# Mutating a minibinder against PilZ

The target is the pilus assembly protein PilZ from Clostridia.

Target sequence: MLDLKKYFTIAEKIQMDYINKRGCLQEFTSQVIEIHDNEMMDILIPIYKNENVYLEQNAIVKLVVQKEGAVYEFKALLHEKLFGVIPLLRLKVFPDINKIQRRDYYRLKLMKDAEIRLVEDLKTRKYGEVLKGNLHDISAGGLLFSSNKQLEKDAMLEFKLDLNGKKLIIFGIIVRRTLAANSKTQYHYGVKYDRMSEFERNEINRYIFEEQRRLIKKGLI

Starting minibinder sequence: DDDDDDGGADSPEEREFQRELPIMARPLRAFQERRQDFFDRKRDFDYDDDDEEEDEEREEIDEQDEQVQERFQRFIRRHPRLLRRYLRRLRRRR

All structures and binding outcomes described here are computed predictions, and none has been measured.

## 1. R35F and D46E

The paired change R35F and D46E is predicted to be neutral for binding. Both sites lie in the binder's first helix, where an arginine becomes aromatic and an acidic side chain lengthens. Neither the starting design nor the variant can be placed reliably on the target, so there are no contacts to compare. The starting design remains the current lead.

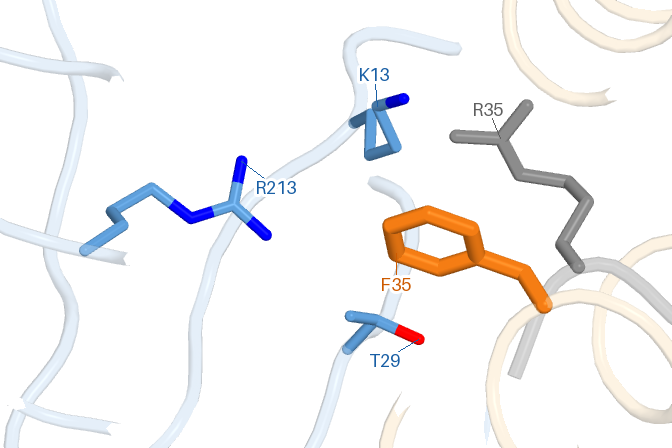
The binder's R35F site, with the old side chain in gray, the new one in orange, and target Lys13, Thr29 and Arg213 in blue. Each close-up shows one of several predicted models, with close polar atoms joined by dashes; the text counts only contacts that most of the models share.

## 2. Q32F and D49S

The Q32F and D49S mutant looks like a wash in the predictions. Binder Phe32, on the first helix, rests against target Thr29 and Ser30, while Ser49, in a binder loop, finds no lasting partner. The ring thus reaches the target without an evident net benefit, and neither mutation is kept.

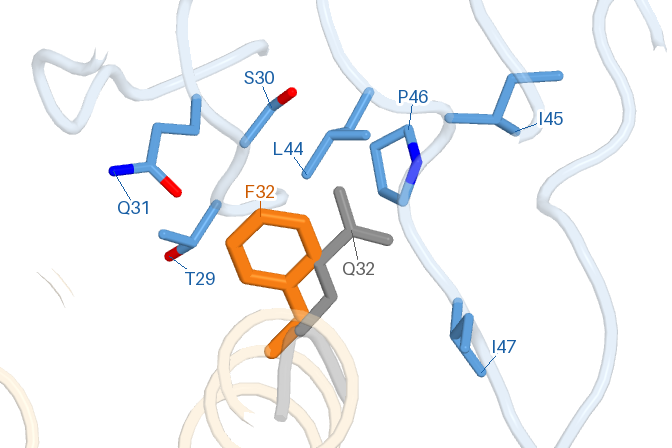
Q32F beside target Thr29, Ser30, Gln31, Leu44 and Ile47.

## 3. R35F and R43K

With R35F and R43K, predicted binding improves over the current lead. The binder now adopts a defined pose, with its Phe35 against Lys13 and Thr29 on the target's strands. An aromatic ring can cover the nonpolar parts of both, whereas arginine would bring positive charge toward the lysine.

Binder Lys43 makes no persistent contact. Yet R35F brought no gain alongside D46E, so the ring cannot take sole credit. Both mutations are carried forward.

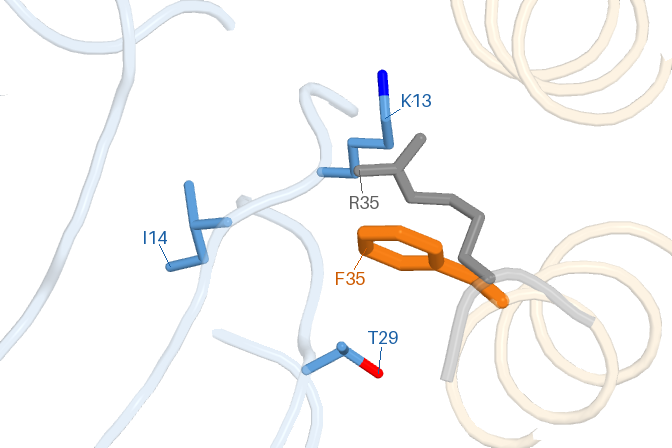
R35F with target Lys13, Ile14 and Thr29, the old binder superimposed on the new pose.

## 4. L21E and E59T

When L21E and E59T are introduced, the modelled complex is far weaker. In the current lead, Leu21 of the first helix lies against the target's loop residues Val85 and Ile86, while Glu59 of the second helix has no regular partner. The variant loses its defined pose. A likely reason is the cost of putting a carboxylate against nonpolar side chains, although E59T may contribute. The lead is unchanged.

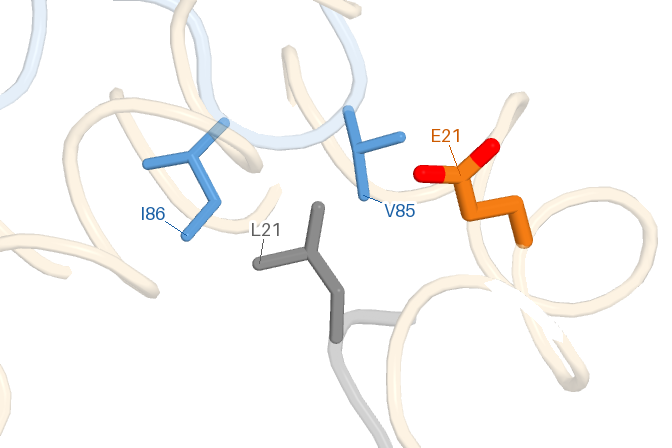
L21E near target Val85 and Ile86, the variant superimposed on the earlier pose.

## 5. Y47Q and E59L

Judged against the current lead, Y47Q with E59L diminishes predicted binding. Neither binder Tyr47, in the first helix, nor binder Glu59 consistently touches the target, yet the variant has no reliable placement. The contacts do not explain this, and an effect on the binder's own fold is only a possibility. Both mutations are dropped.

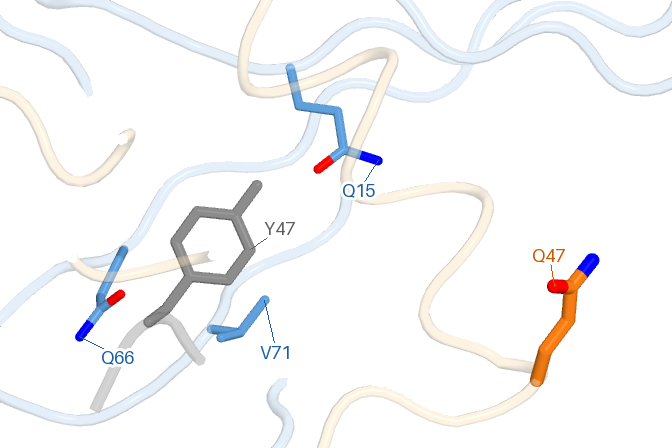
Y47Q with target Gln15, Gln66 and Val71, the variant overlaid on the earlier pose.

## 6. E66Q and Y86R

In the computed complex, the E66Q and Y86R variant binds less favorably than the current lead. Tyr86, on the binder's second helix, hydrogen-bonds to the backbone of target Val85. Arginine there holds no contact, and binder position 66 is unengaged with either side chain.

The pose moves, forming a salt bridge from binder Lys43 to target Glu27 but breaking that from binder Asp49 to target Arg103. Losing the tyrosine's hold on the target loop is a plausible cause of the decline. The variant is set aside.

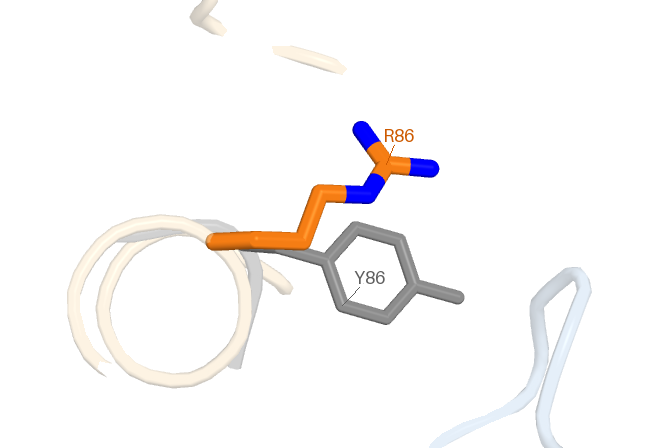
Y86R, the old binder overlaid on the new pose, with no target residue near enough to draw.

## 7. D50Q and Q69L

The D50Q and Q69L change is predicted to hurt binding. Gln69 of the binder's second helix lies against target Ala11, whereas Leu69 meets target Ile47 in a shifted pose. Binder Gln32 loses both Ile47 and its hydrogen bond to the target's Ile45 backbone, so the new nonpolar contact may come at the expense of a better arrangement. In the binder's loop, D50Q also removes a charge that grazed target Arg103 and Arg107. Neither mutation is retained.

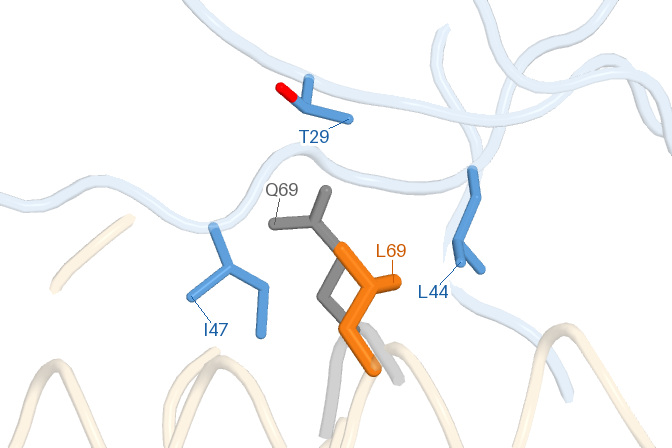
Q69L with target Thr29, Leu44 and Ile47, the old binder superimposed on the new pose.

## 8. F31N and F72V

The F31N and F72V mutant looks like a step backward in the predictions. Binder Phe31, on the first helix, covers target Lys13 and Gln31, and binder Phe72, on the second, covers target Ile10, Ala11 and Ile33. With both rings gone, no dependable pose emerges. A small amide and a short branched side chain probably cannot fill the same space, though their separate costs are unknown. The current lead stands.

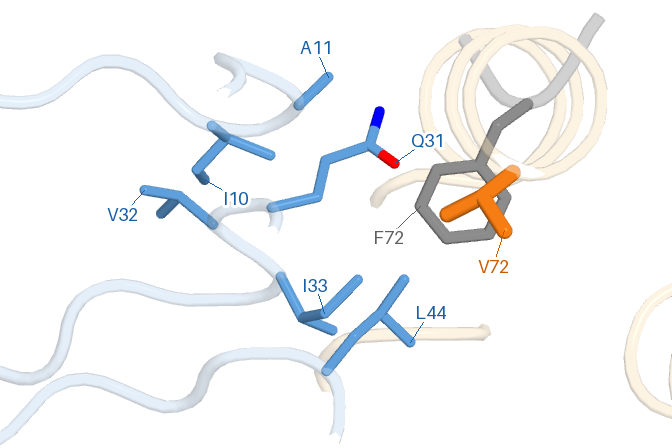
F72V among target Ile10, Ala11, Gln31, Ile33 and Leu44.

## 9. D46E and E52W

With D46E and E52W, computed binding improves over the current lead. Neither position 46, in the binder's first helix, nor position 52, in its second, holds a target contact before or after.

The pose does adjust: binder Ile61 settles against target Lys13 and binder Arg84 against target Glu34, while binder Asp49 gives up its salt bridge to target Arg103. The benefit appears indirect and cannot be assigned to either mutation. Both enter the lead.

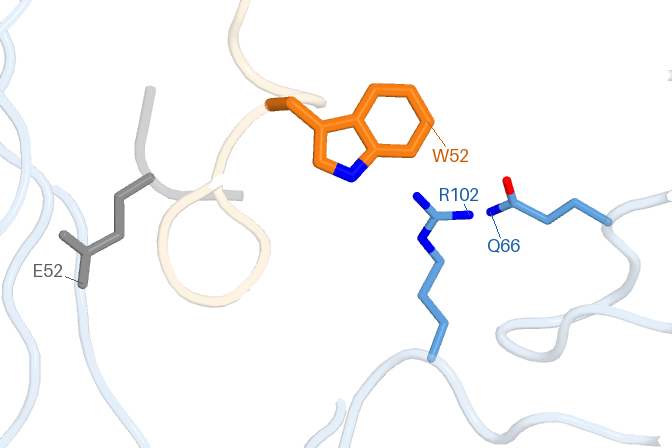
E52W with target Gln66 and Arg102, the old binder overlaid on the new pose.

## 10. E20R and A25F

When E20R and A25F are introduced into the first helix, the predicted complex is weaker. Binder position 20 stays unengaged. Binder Ala25 touches target Ile86, and phenylalanine extends that contact to target Leu44 and Pro87.

The binder shifts, however, and despite new contacts elsewhere its Phe31, Gln36 and Ile61 leave target Gln31, Thr29 and Lys13, respectively. The larger ring may act as a wedge that disturbs packing along the strands. The variant is not kept.

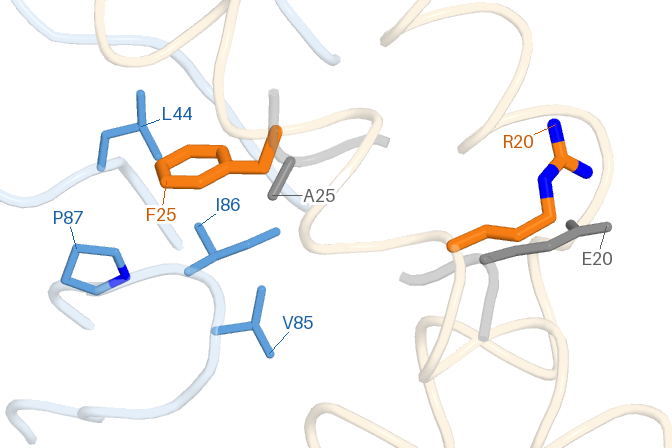
A25F and E20R, shown with target Leu44, Val85, Ile86 and Pro87.

## 11. A25F and P80R

Relative to the current lead, A25F with P80R confers diminished binding in the model. Binder Phe25 again reaches target Leu44, Ile86 and Pro87, and Arg80, on the second helix, forms a salt bridge with target Glu34 that proline could not.

Binder Phe31 and Gln36 again part from target Gln31 and Thr29, and binder Asp65 loses its salt bridge to target Lys13. The recurring losses cast suspicion on the shared A25F. The lead stays as it is.

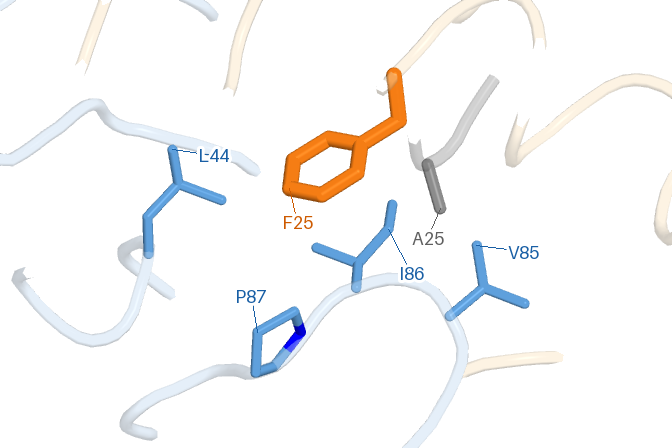
A25F beside target Leu44, Val85, Ile86 and Pro87.

## 12. A25F and L28I

In the modelled complex, the A25F and L28I variant binds far less favorably than the current lead. Binder Phe25 finds the same partners as before. About a helical turn away, binder Leu28 had rested on target Ile33, but Ile28 only brushes target Gln31 and Leu44.

The pose shifts, and packing against target Lys13, Thr29 and Gln31 is lost elsewhere. Isoleucine branches closer to the backbone than leucine and may fit poorly beside the added ring. Both mutations are discarded.

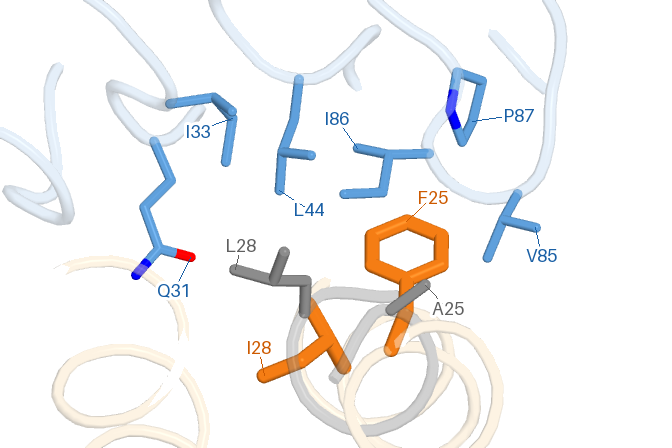
A25F and L28I with target Gln31, Ile33, Leu44, Ile86 and Pro87.

## 13. F35L and F39W

The F35L and F39W change is predicted to hurt binding severely. These first-helix rings lie side by side on the target's strands, Phe35 over target Lys13 and Thr29, and Phe39 over target Gln15, Glu27 and Thr29. The variant has no well-defined pose.

Although those target residues are polar, their carbon atoms offer a surface for flat rings. Leucine may cover too little of it, tryptophan may be too bulky, or both. The current lead keeps its phenylalanines.

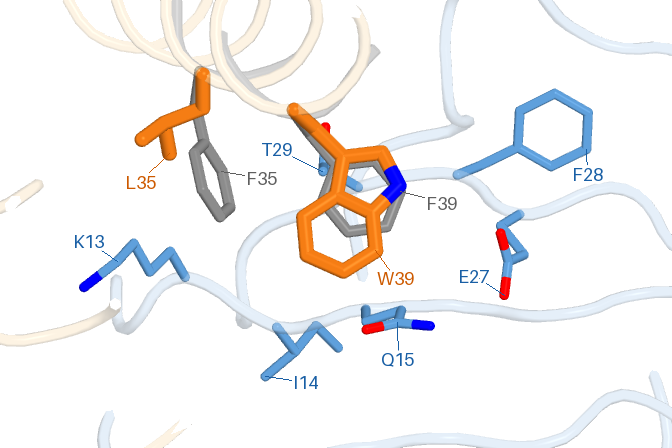
F35L and F39W with target Lys13, Gln15, Glu27 and Thr29, the variant superimposed on the earlier pose.

## 14. R58Y and R84F

The R58Y and R84F mutant looks like a large step backward in the predictions. Both second-helix arginines sit near like charges, Arg58 by target Lys13 and Arg84 by target Lys5, so replacing them could relieve repulsion.

But binder Arg84 also lies against target Glu34, forms a salt bridge with it and hydrogen-bonds to the target's Ile35 backbone. Phenylalanine can supply neither polar interaction, which may be why the variant cannot be placed reliably. It is not carried forward.

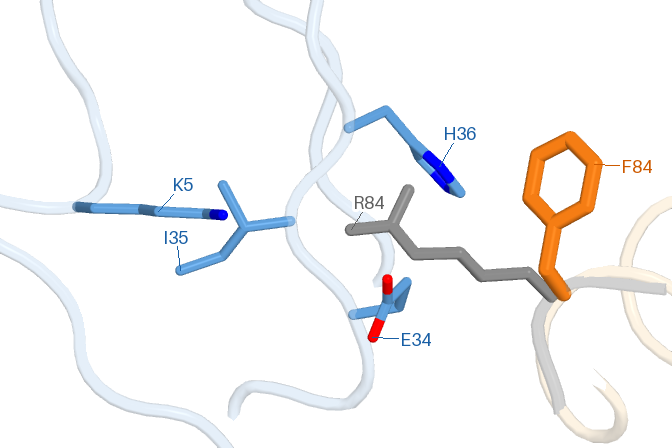
R84F with target Lys5, Glu34, Ile35 and His36, the variant overlaid on the earlier pose.

## 15. Q73K and P80R

With Q73K and P80R, both in the second helix, predicted binding improves over the current lead. Binder position 73 trades a hydrogen bond to the target's Ile10 backbone for packing against target Ala11. Binder Arg80 only skims target Ile10 and Glu34, though replacing proline may also steady the helix.

In the adjusted pose, binder Leu28 gains target Leu44 and Ile86, and binder Arg29 hydrogen-bonds to target Asn52, while binder Asp62 loses a salt bridge to target Lys13. The individual contributions are unresolved, and both mutations join the lead.

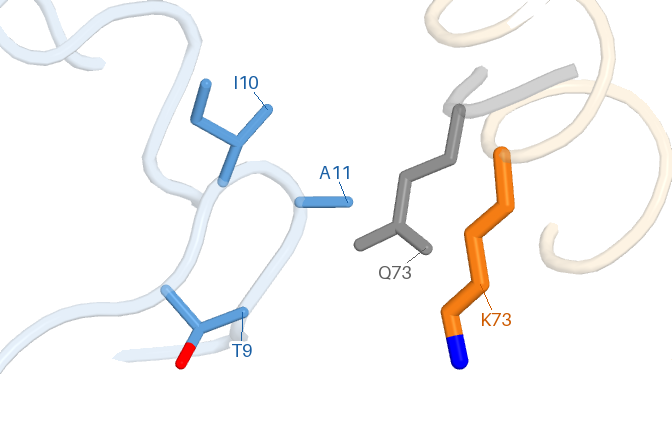
Q73K beside target Thr9, Ile10 and Ala11.

## 16. A25F and F45L

When A25F and F45L are introduced, the computed complex is much weaker. Binder position 45, late in the first helix, stays marginal: phenylalanine grazes target Arg176 and Arg177, and leucine only Arg176.

Binder Ala25 had fitted against target Val85 and Ile86. Phe25 takes up target Leu44, Ile86 and Pro87, while binder Leu28 loses Leu44 and Ile86 as the pose shifts. The ring seems to compete with its neighbor for the same surface. The current lead is retained.

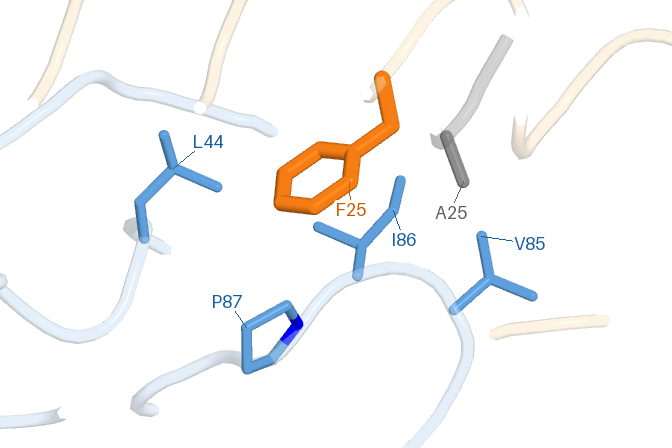
A25F facing target Leu44, Val85, Ile86 and Pro87.

## 17. F45L and R91E

Judged against the current lead, F45L with R91E confers improved predicted binding. Arg91, near the end of the binder's second helix, had only glancing contact with target Glu80, Leu82 and Arg90. Glutamate turns the like-charge encounter with Arg90 into a salt bridge, while binder Leu45 has no lasting contact.

The pose also shifts, bringing binder Phe35 onto target Gln31 and binder Gln36 onto target Ile47, though binder Phe31 leaves target Lys13. The charge reversal is the likelier source of the gain, but it is not tested alone. Both mutations are kept.

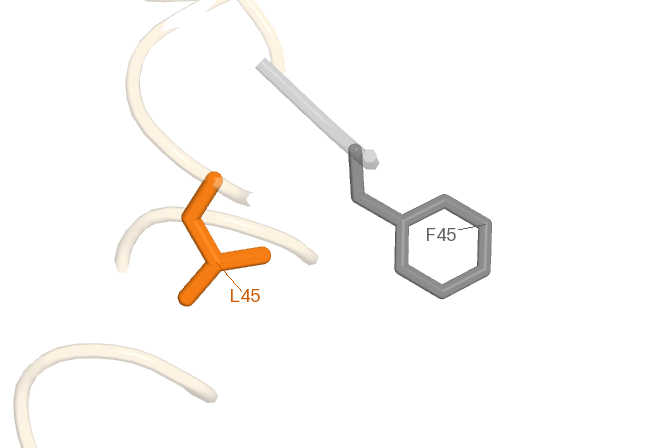
F45L, the old binder superimposed on the new pose, with no target residue close enough to show.

## 18. A25F and D49G

In the predicted complex, the A25F and D49G variant binds far less favorably than the current lead. Binder loop position 49 is unengaged either way, although glycine could loosen the loop. Binder Phe25 once more spreads from target Ile86 onto Leu44 and Pro87.

As the pose shifts, binder Leu28 moves from target Leu44 and Ile86 to Gln31, and binder Arg29 loses its hydrogen bond to the target's Asn50 backbone. Crowding by the ring is again a reasonable inference. Neither mutation is adopted.

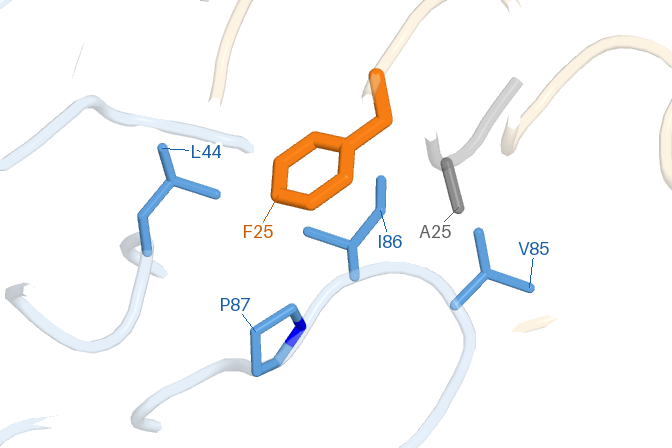
A25F with target Leu44, Val85, Ile86 and Pro87, the old binder overlaid on the new pose.

## The resulting design

The best design overall is variant 17, which carries R35F, R43K, F45L, D46E, E52W, Q73K, P80R and R91E. It is predicted to bind far better than the starting design, and its interface is modelled with confidence.

Final sequence: DDDDDDGGADSPEEREFQRELPIMARPLRAFQERFQDFFDRKKDLEYDDDDWEEDEEREEIDEQDEQVQERFKRFIRRHRRLLRRYLRRLERRR

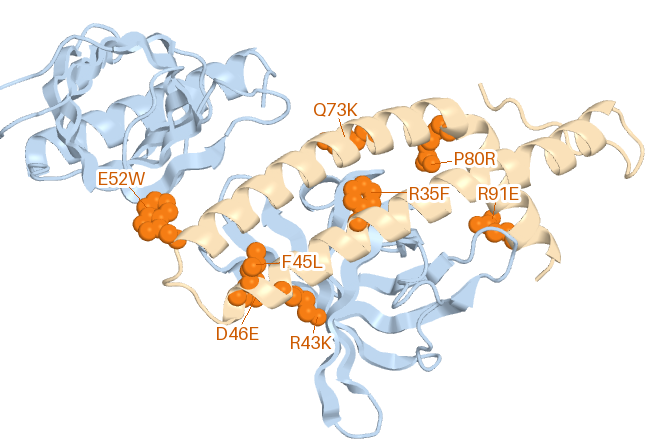
The whole final complex, with the target in pale blue, the binder in pale orange and the side chains that differ from the start as orange spheres.

## What this target wants from a binder

Because the mutations come in pairs, preferences at single positions are inferences. On the binder's first helix, the predictions favor phenylalanines at 35 and 39, lying across the target's strands around Gln15, Thr29 and Gln31. They also favor leucines at 21 and 28, with a small alanine at 25, against the target's nonpolar Leu44, Val85 and Ile86. Binder Arg29 and Gln32 add hydrogen bonds to the target backbone at Asn50 and Ile45.

On the second helix, the predictions favor an aromatic Phe72 over target Ala11 and a Tyr86 that can hydrogen-bond to the backbone of the target's Val85 loop. Complementary charges surround this packing: binder Lys43, Lys73, Arg80 and Arg94 pair with target Glu27, Glu12, Glu34 and Glu80, and binder Asp65 and Glu91 with target Lys13 and Arg90.

The predictions disfavor variants that put a charge at binder position 21, resize the interface phenylalanines, or replace Gln69, Arg84 or Tyr86 with the side chains tried here. Most consistently, they disfavor phenylalanine at 25, which touches more of the target than alanine does but always comes with lost contacts elsewhere and poorer predicted binding.